Nanobody substitutions against a Thermoprotei helix-turn-helix protein

The target was a helix-turn-helix type 11 domain-containing protein from Thermoprotei, or possibly one domain of it: MSERKTAKEIILEVLKKEKRPLSPKEIQKITGLNYNTIRGRLQDLKKAGLVVRTEKGWLYKEYAK

The starting binder was a 126-residue nanobody (VHH): QVQLQESGGGLVQAGGSLRLSCAASGGSDRVYVMAWFRQAPGKAREFAAGISSFFGRIDYEDSVKGRFTISRDNAKNTMYLQMNSLKPEDTAVYYCAATTRIILGALDSESDYAYWGKGTQVTVSS

Here is the predicted structure of the unmutated complex.
Amino acid sequence: MSERKTAKEIILEVLKKEKRPLSPKEIQKITGLNYNTIRGRLQDLKKAGLVVRTEKGWLYKEYAK
Amino acid sequence: QVQLQESGGGLVQAGGSLRLSCAASGGSDRVYVMAWFRQAPGKAREFAAGISSFFGRIDYEDSVKGRFTISRDNAKNTMYLQMNSLKPEDTAVYYCAATTRIILGALDSESDYAYWGKGTQVTVSS
């Protein structure tokens, strides 16, 4: 029995666990979420100040230098 | 890719305990979920216990609940199954299974696991 998680929560948790920049395609491989959903949620997370976009991919903000 | 190696199986009397280990190695991808499945002679392989690093989830099959405890050492990439109060019906080959994808539902579906060990025999005598 598991709690429901939103796509935004799932993506954020993956970024926290991976501790490295991930592309939307890498996030899709891990999560199975729709690609366009992932891109949209990453923009939402960026606007919320929780992730940053780097040249190597998306990163949880606390791991950015 | 990911390689899994079970250890800790053996022969034990009913009421006894064993601790199984499964070490994951190889591959560059993070292993998100690990599980134990078991197959008694002449029977289908069935789920025993699973552990996900995604939100800390743990699932057990009802017949082992309260007797088996699954755990994971993320630094060593190793999963353990502490099996207490063992019964003859626990006799089986125990397989370690793993995936680099998350699992959003129950952990008990074999098709969710891409990587499998060779198995370790557990025999519980009466």

The site comprised target residues E9, I10, E13, V14, K17, E18, K29 and I30 in helices, and K5 and R20 in loops. The nanobody initially met the target through R30 and Y32 in CDR1, S53, F54, F55 and R57 in CDR2, and R101, I102 and L104 in CDR3. Numbering is sequential along each chain and follows no antibody scheme. All structures and binding effects here were computed, and none was measured. Each mutant was built from and compared with the baseline, the best design up to that point.

S53→T, in CDR2, left predicted binding about the same. Serine had formed a hydrogen bond to target K17 through its backbone, and threonine did likewise. A main-chain bond need not depend on the side chain, which probably explains why the added methyl group mattered so little. The baseline kept S53.

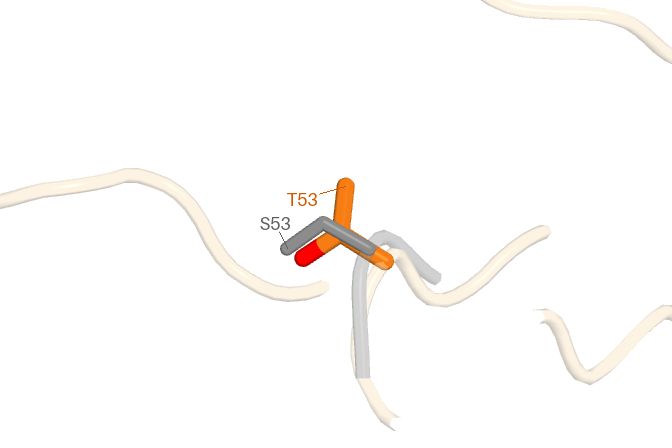
S53→T is shown with no target residue near enough to draw, in the close-up colours of gray for the old side chain, orange for the new and blue for the target. Each close-up shows one of several predicted models, with close polar atoms joined by dashes; the description keeps to bonds found in a majority of the models.

R101→Y, in CDR3, was predicted to bind more weakly. Arginine had rested against target I30, whereas tyrosine only grazed target K29 and I30. Binder F55 picked up a contact with target E9, but this evidently did not compensate. A rigid ring may have been less able than arginine's flexible chain to settle against I30. The substitution was dropped.

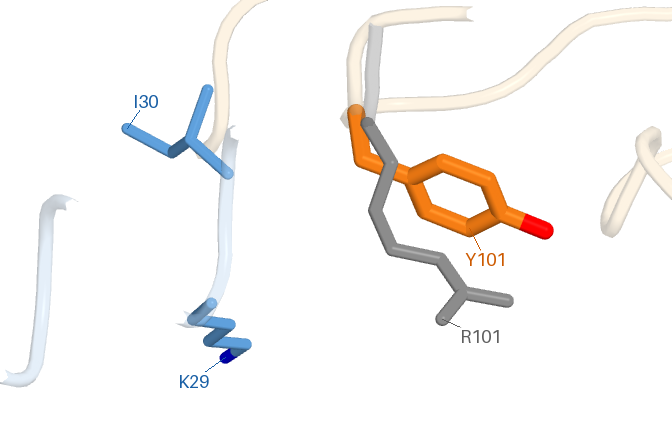
R101→Y is shown with target K29 and I30.

Y32→S + F54→L gave a mutant predicted to bind far more weakly. In CDR1, Y32 had lain against target K17 and I30 and hydrogen-bonded to target E18, while in CDR2, F54 had covered target I10 and E13. The mutant could not be placed reliably on the target, so its contacts were unknown. Removing both aromatic rings plausibly took away much of the fitted surface, though the loss could not be divided between them. Neither substitution was kept.

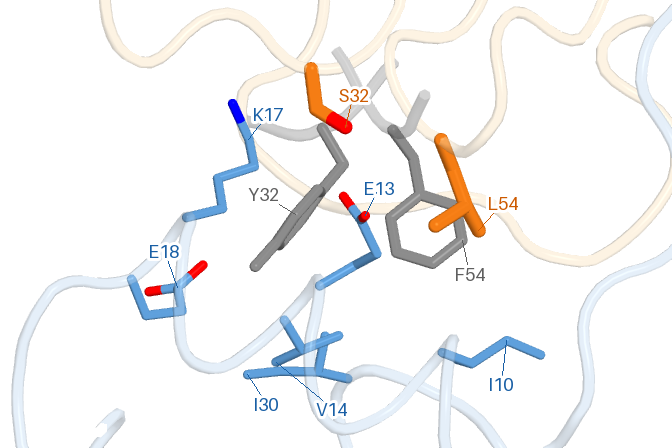
Y32→S + F54→L is shown with target I10, E13, V14, K17, E18 and I30.

With Y32→I alone, predicted binding was also far weaker, and again no dependable binding pose emerged. Isoleucine is hydrophobic, but it has neither tyrosine's flat face to set against target K17 and I30 nor a polar group to offer target E18. Nonpolar bulk by itself therefore seemed insufficient at this position, and Y32 stayed.

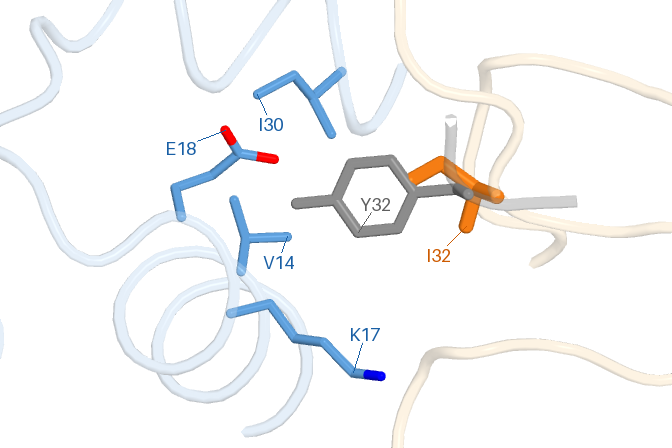
Y32→I is shown with target V14, K17, E18 and I30.

I102→M, in CDR3, was predicted to bind more tightly. Isoleucine had formed a backbone-to-backbone hydrogen bond with target I30 and leaned on target I30 and T31. Methionine preserved that bond and the T31 contact, and its packing shifted from I30 to target I10. Its longer, unbranched chain probably reached that hydrophobic surface more easily. The other loops adjusted too. Binder R30 traded its packing against target K17 for a salt bridge with E18, binder Y32 shifted its packing from K17 to E18, and binder F54 left I10 and gained K17. The improvement may have come partly from this resettling. The mutant became the baseline.

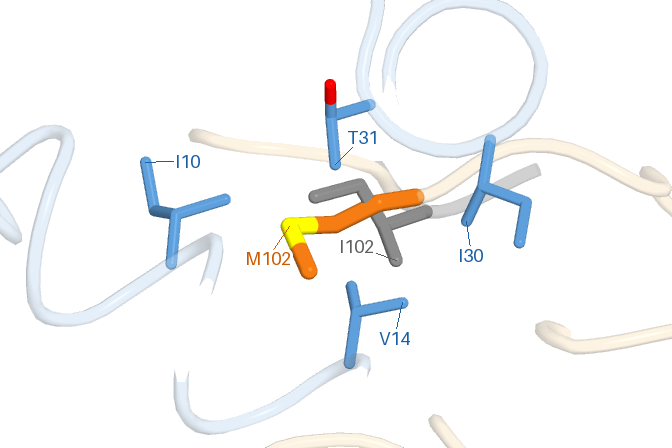
I102→M is shown with target I10, V14, I30 and T31.

For R30→G, in CDR1, the prediction was far weaker binding. The arginine had been forming the salt bridge with target E18, and the glycine mutant had no trustworthy placement on the target. Glycine removes the whole side chain and also frees the backbone, so a looser CDR1 may have mattered as well as the missing charge. R30 was retained.

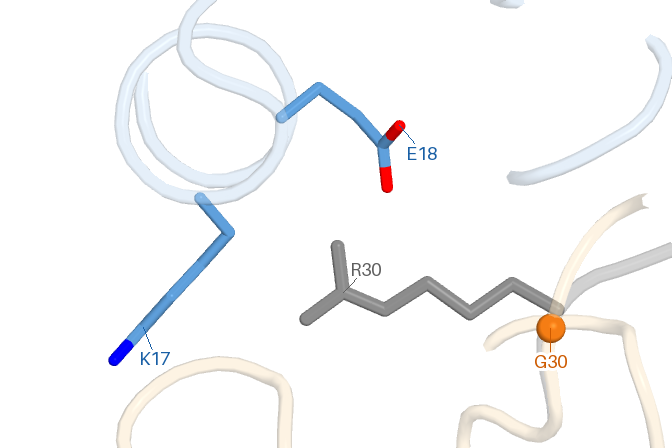
R30→G is overlaid on the baseline's pose, with target K17 and E18.

F54→K + R101→M was likewise predicted to bind far more weakly. By then F54 sat against target E13, V14, K17 and I30, while R101 only brushed target K29 and I30. No reliable complex was obtained for the mutant. The change at 54 was the likelier cause, since it put a positive charge onto a partly hydrophobic patch beside target K17, but the substitutions were not tested separately. Both were discarded.

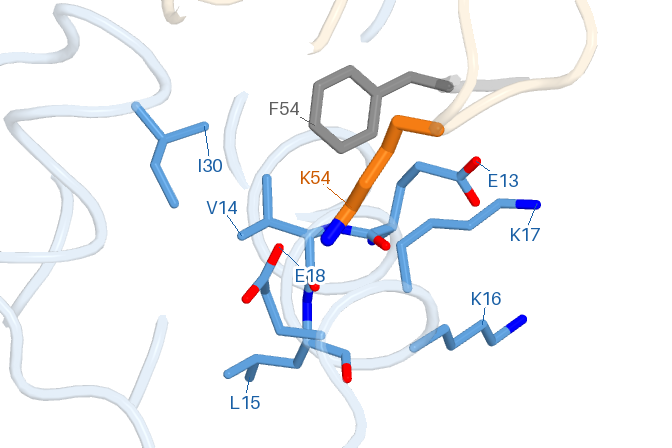
F54→K is overlaid on the baseline's pose, with target E13, V14, L15, K16, K17, E18 and I30.

S53→N made no appreciable difference to predicted binding. In this baseline, serine made only glancing contact with target E13 and K17, and asparagine did the same. Together with the threonine result, this suggested that the position accepted small polar side chains without making much use of them. The baseline was unchanged.

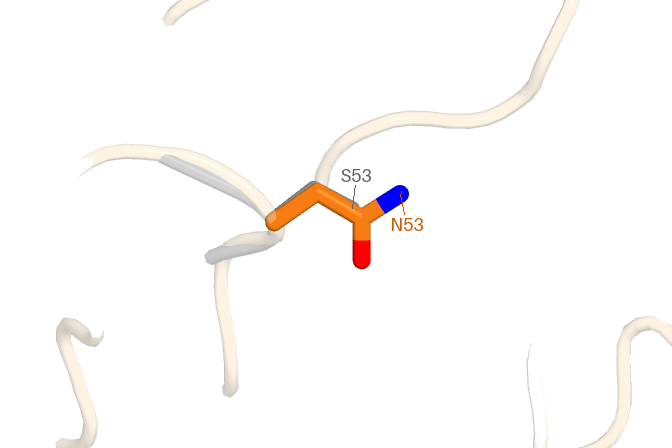
S53→N is shown with no target residue within drawing distance.

R57→K, in CDR2, was predicted to bind about as tightly as the baseline. Although R57 had touched target M1 in the starting design, it no longer had a consistent contact, and lysine found none either. Binder F55 gained a contact with target I10 to no evident benefit. Exchanging one positive side chain for another at the margin of the interface appeared neutral, and R57 remained.

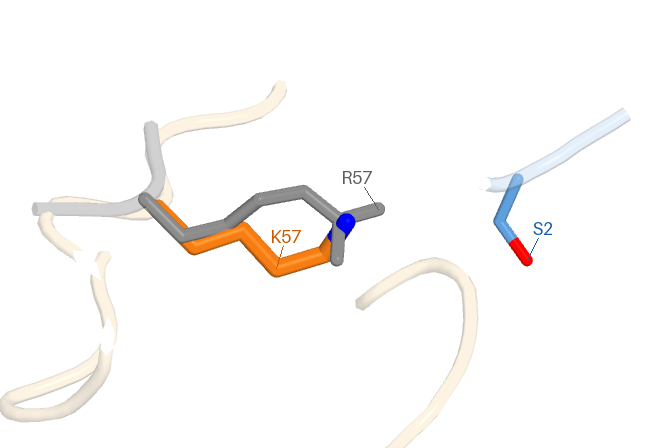
R57→K is shown with target S2.

Y32→H + T100→F yielded tighter predicted binding. Tyrosine had hydrogen-bonded to target E18 and lain against E18 and I30. Histidine kept the hydrogen bond and lay against target K17 instead. In CDR3, T100 had made no lasting contact, whereas phenylalanine rested on target K29, whose long hydrocarbon stem can suit an aromatic face. Meanwhile, binder R30 exchanged its salt bridge for a hydrogen bond to the backbone of target E18, and binder M102 lost contact with target T31. Unlike serine or isoleucine, histidine shares tyrosine's combination of a ring and a hydrogen-bond donor, which may be what position 32 required. Neither substitution could be credited alone, and both entered the baseline.

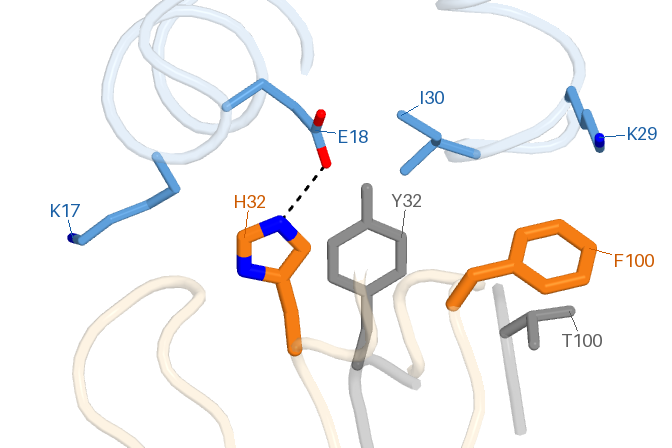
Y32→H + T100→F is shown with target K17, E18, K29 and I30.

After A106→R, in CDR3, predicted binding was essentially unchanged. Neither alanine nor arginine engaged the target consistently, so the added length and charge presumably found no partner. The substitution was not carried forward.

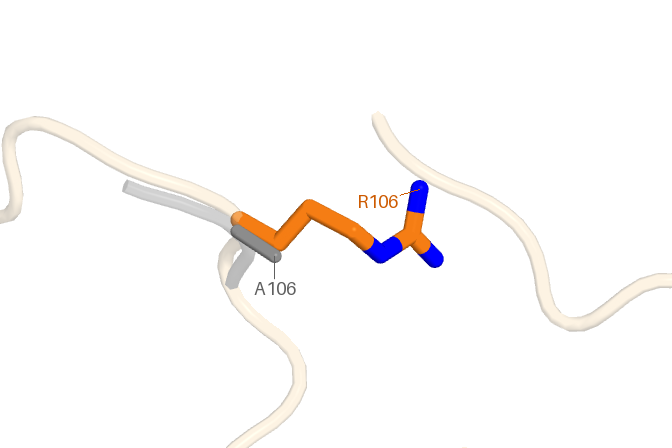
A106→R is shown with no target residue close enough to appear.

D29→F + F100→L led to far weaker predicted binding. Both binder residues had engaged target K29, with D29 in CDR1 forming a salt bridge and F100 lying against its side chain. The mutant's position on the target was too uncertain to read contacts from. It had given up the opposite charge and the aromatic face together, which may have released that lysine, although the share of each substitution was unknown. The baseline stood.

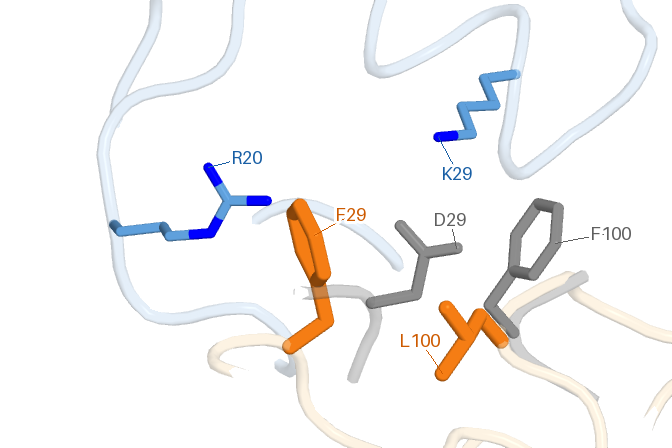
D29→F + F100→L is overlaid on the baseline's pose, with target R20 and K29.

L104→I, in CDR3, was predicted to bind more weakly. Leucine had packed against target I10, and isoleucine scarcely reached it. The two are isomers, but isoleucine branches closer to the backbone and carries less bulk at its tip. Shape therefore seemed to matter here in addition to hydrophobicity, and L104 was kept.

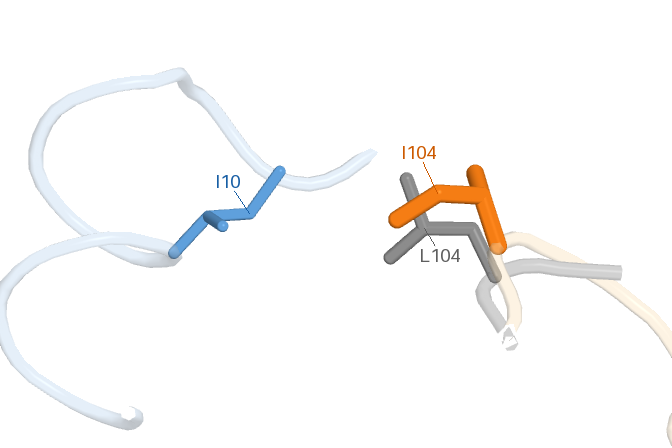
L104→I is shown with target I10.

The S53→F + F54→V mutant was predicted to bind far more weakly. S53 had been touching target K17 and hydrogen-bonding to it through the backbone, and F54 had spanned target E13, V14, K17 and I30. The modelling settled on no credible pose for the mutant. Valine may have been too short to cover that patch, or phenylalanine too large for position 53. Every mutant lacking F54 had fared badly, but each had carried a second substitution, so the case for that ring remained indirect. Neither change was adopted.

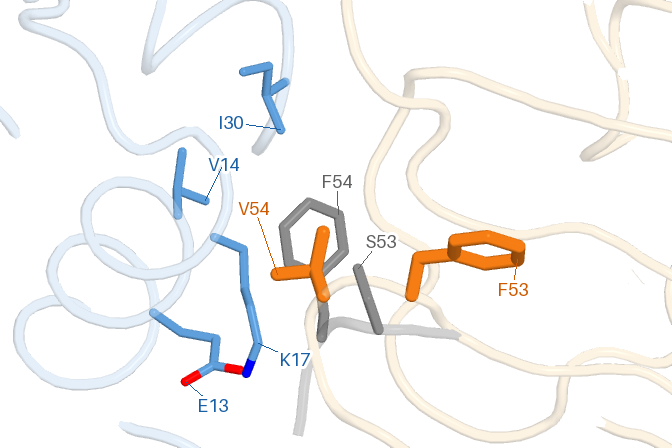
S53→F + F54→V is overlaid on the baseline's pose, with target E13, V14, K17 and I30.

R30→L weakened predicted binding. Arginine had hydrogen-bonded to the backbone of target E18, and leucine held no stable contact. Binder D29 gained a salt bridge with target R20 but also came close to the like-charged E18, and binder F100 lost its hold on target K29. Taken with the glycine result, this suggested that a long polar side chain at 30 helped position CDR1 and its neighbours. R30 stayed in the baseline.

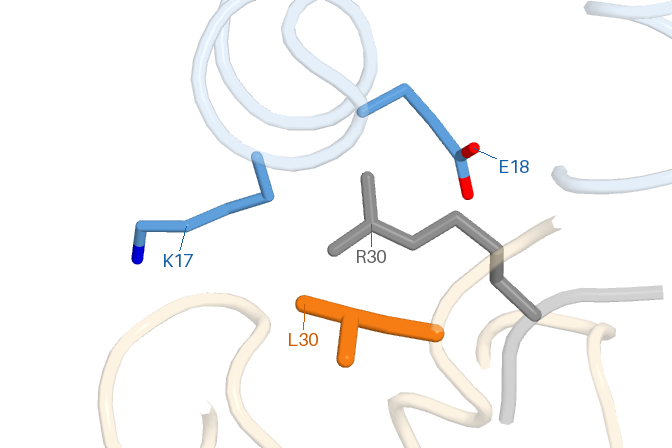
R30→L is shown with target K17 and E18.

G56→D, in CDR2, was predicted to bind more tightly. Glycine had made no persistent contact, whereas aspartate formed a salt bridge with target K17, adding an opposite charge to a lysine that the binder already flanked. Binder R30 lost its hydrogen bond to the backbone of target E18 and ended up near the like-charged target R20. The new bridge apparently outweighed those costs, which also implied that R30's bond to E18 was not indispensable. The substitution was kept.

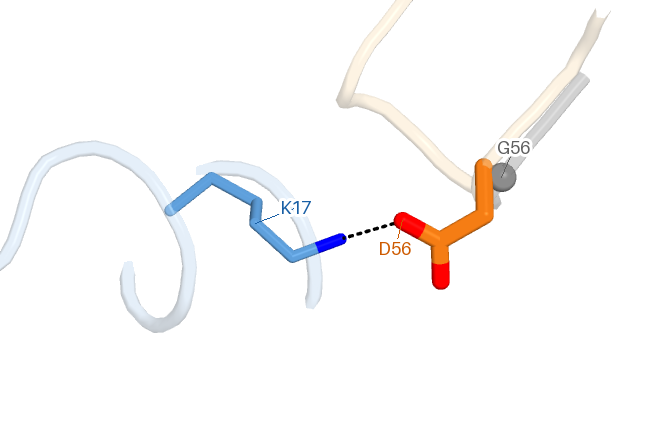
G56→D is shown with target K17.

The best design overall carried Y32→H + G56→D + T100→F + I102→M. It had a confidently modelled interface and was predicted to bind far more tightly than the starting nanobody: QVQLQESGGGLVQAGGSLRLSCAASGGSDRVHVMAWFRQAPGKAREFAAGISSFFDRIDYEDSVKGRFTISRDNAKNTMYLQMNSLKPEDTAVYYCAATFRMILGALDSESDYAYWGKGTQVTVSS

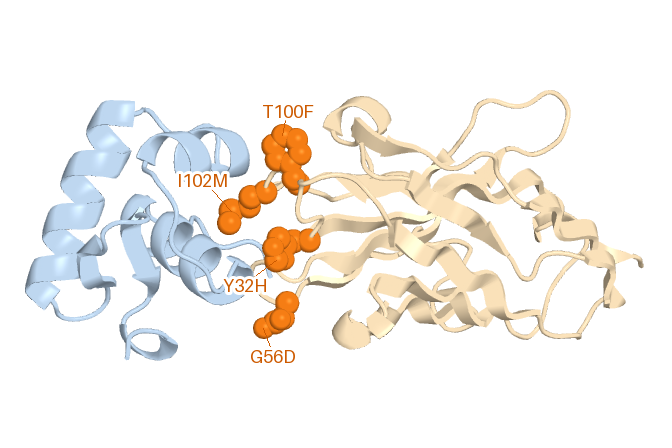
The whole final complex is shown with the target in pale blue, the binder in pale orange and the side chains that differ from the start as orange spheres.

Overall, the predictions favored a binder that covered the target's hydrophobic I10, V14 and I30 and supplied polar partners for the charges around them. At binder position 102 they favored methionine, which reached target I10 and E13 while its backbone bonded to target I30, and at 104 they preferred leucine to isoleucine against I10. The best design kept aromatic rings at 54, over target E13, V14, K17 and I30, and at 55, against target K5 and E13, although F55 itself was never varied. Position 32 appeared to need a ring able to hydrogen-bond to target E18. The target's lysines seemed best served by an acid and a nearby ring, with D56 alongside H32 and F54 at K17, and, on the evidence of paired substitutions only, D29 and F100 at K29.

The predictions argued against glycine or leucine at binder position 30, isoleucine at 32 and tyrosine at 101. They also disfavored every paired change that removed F54, and the joint loss of D29 and F100. Small polar swaps at 53, lysine at 57 and arginine at 106 were tolerated but brought no predicted gain.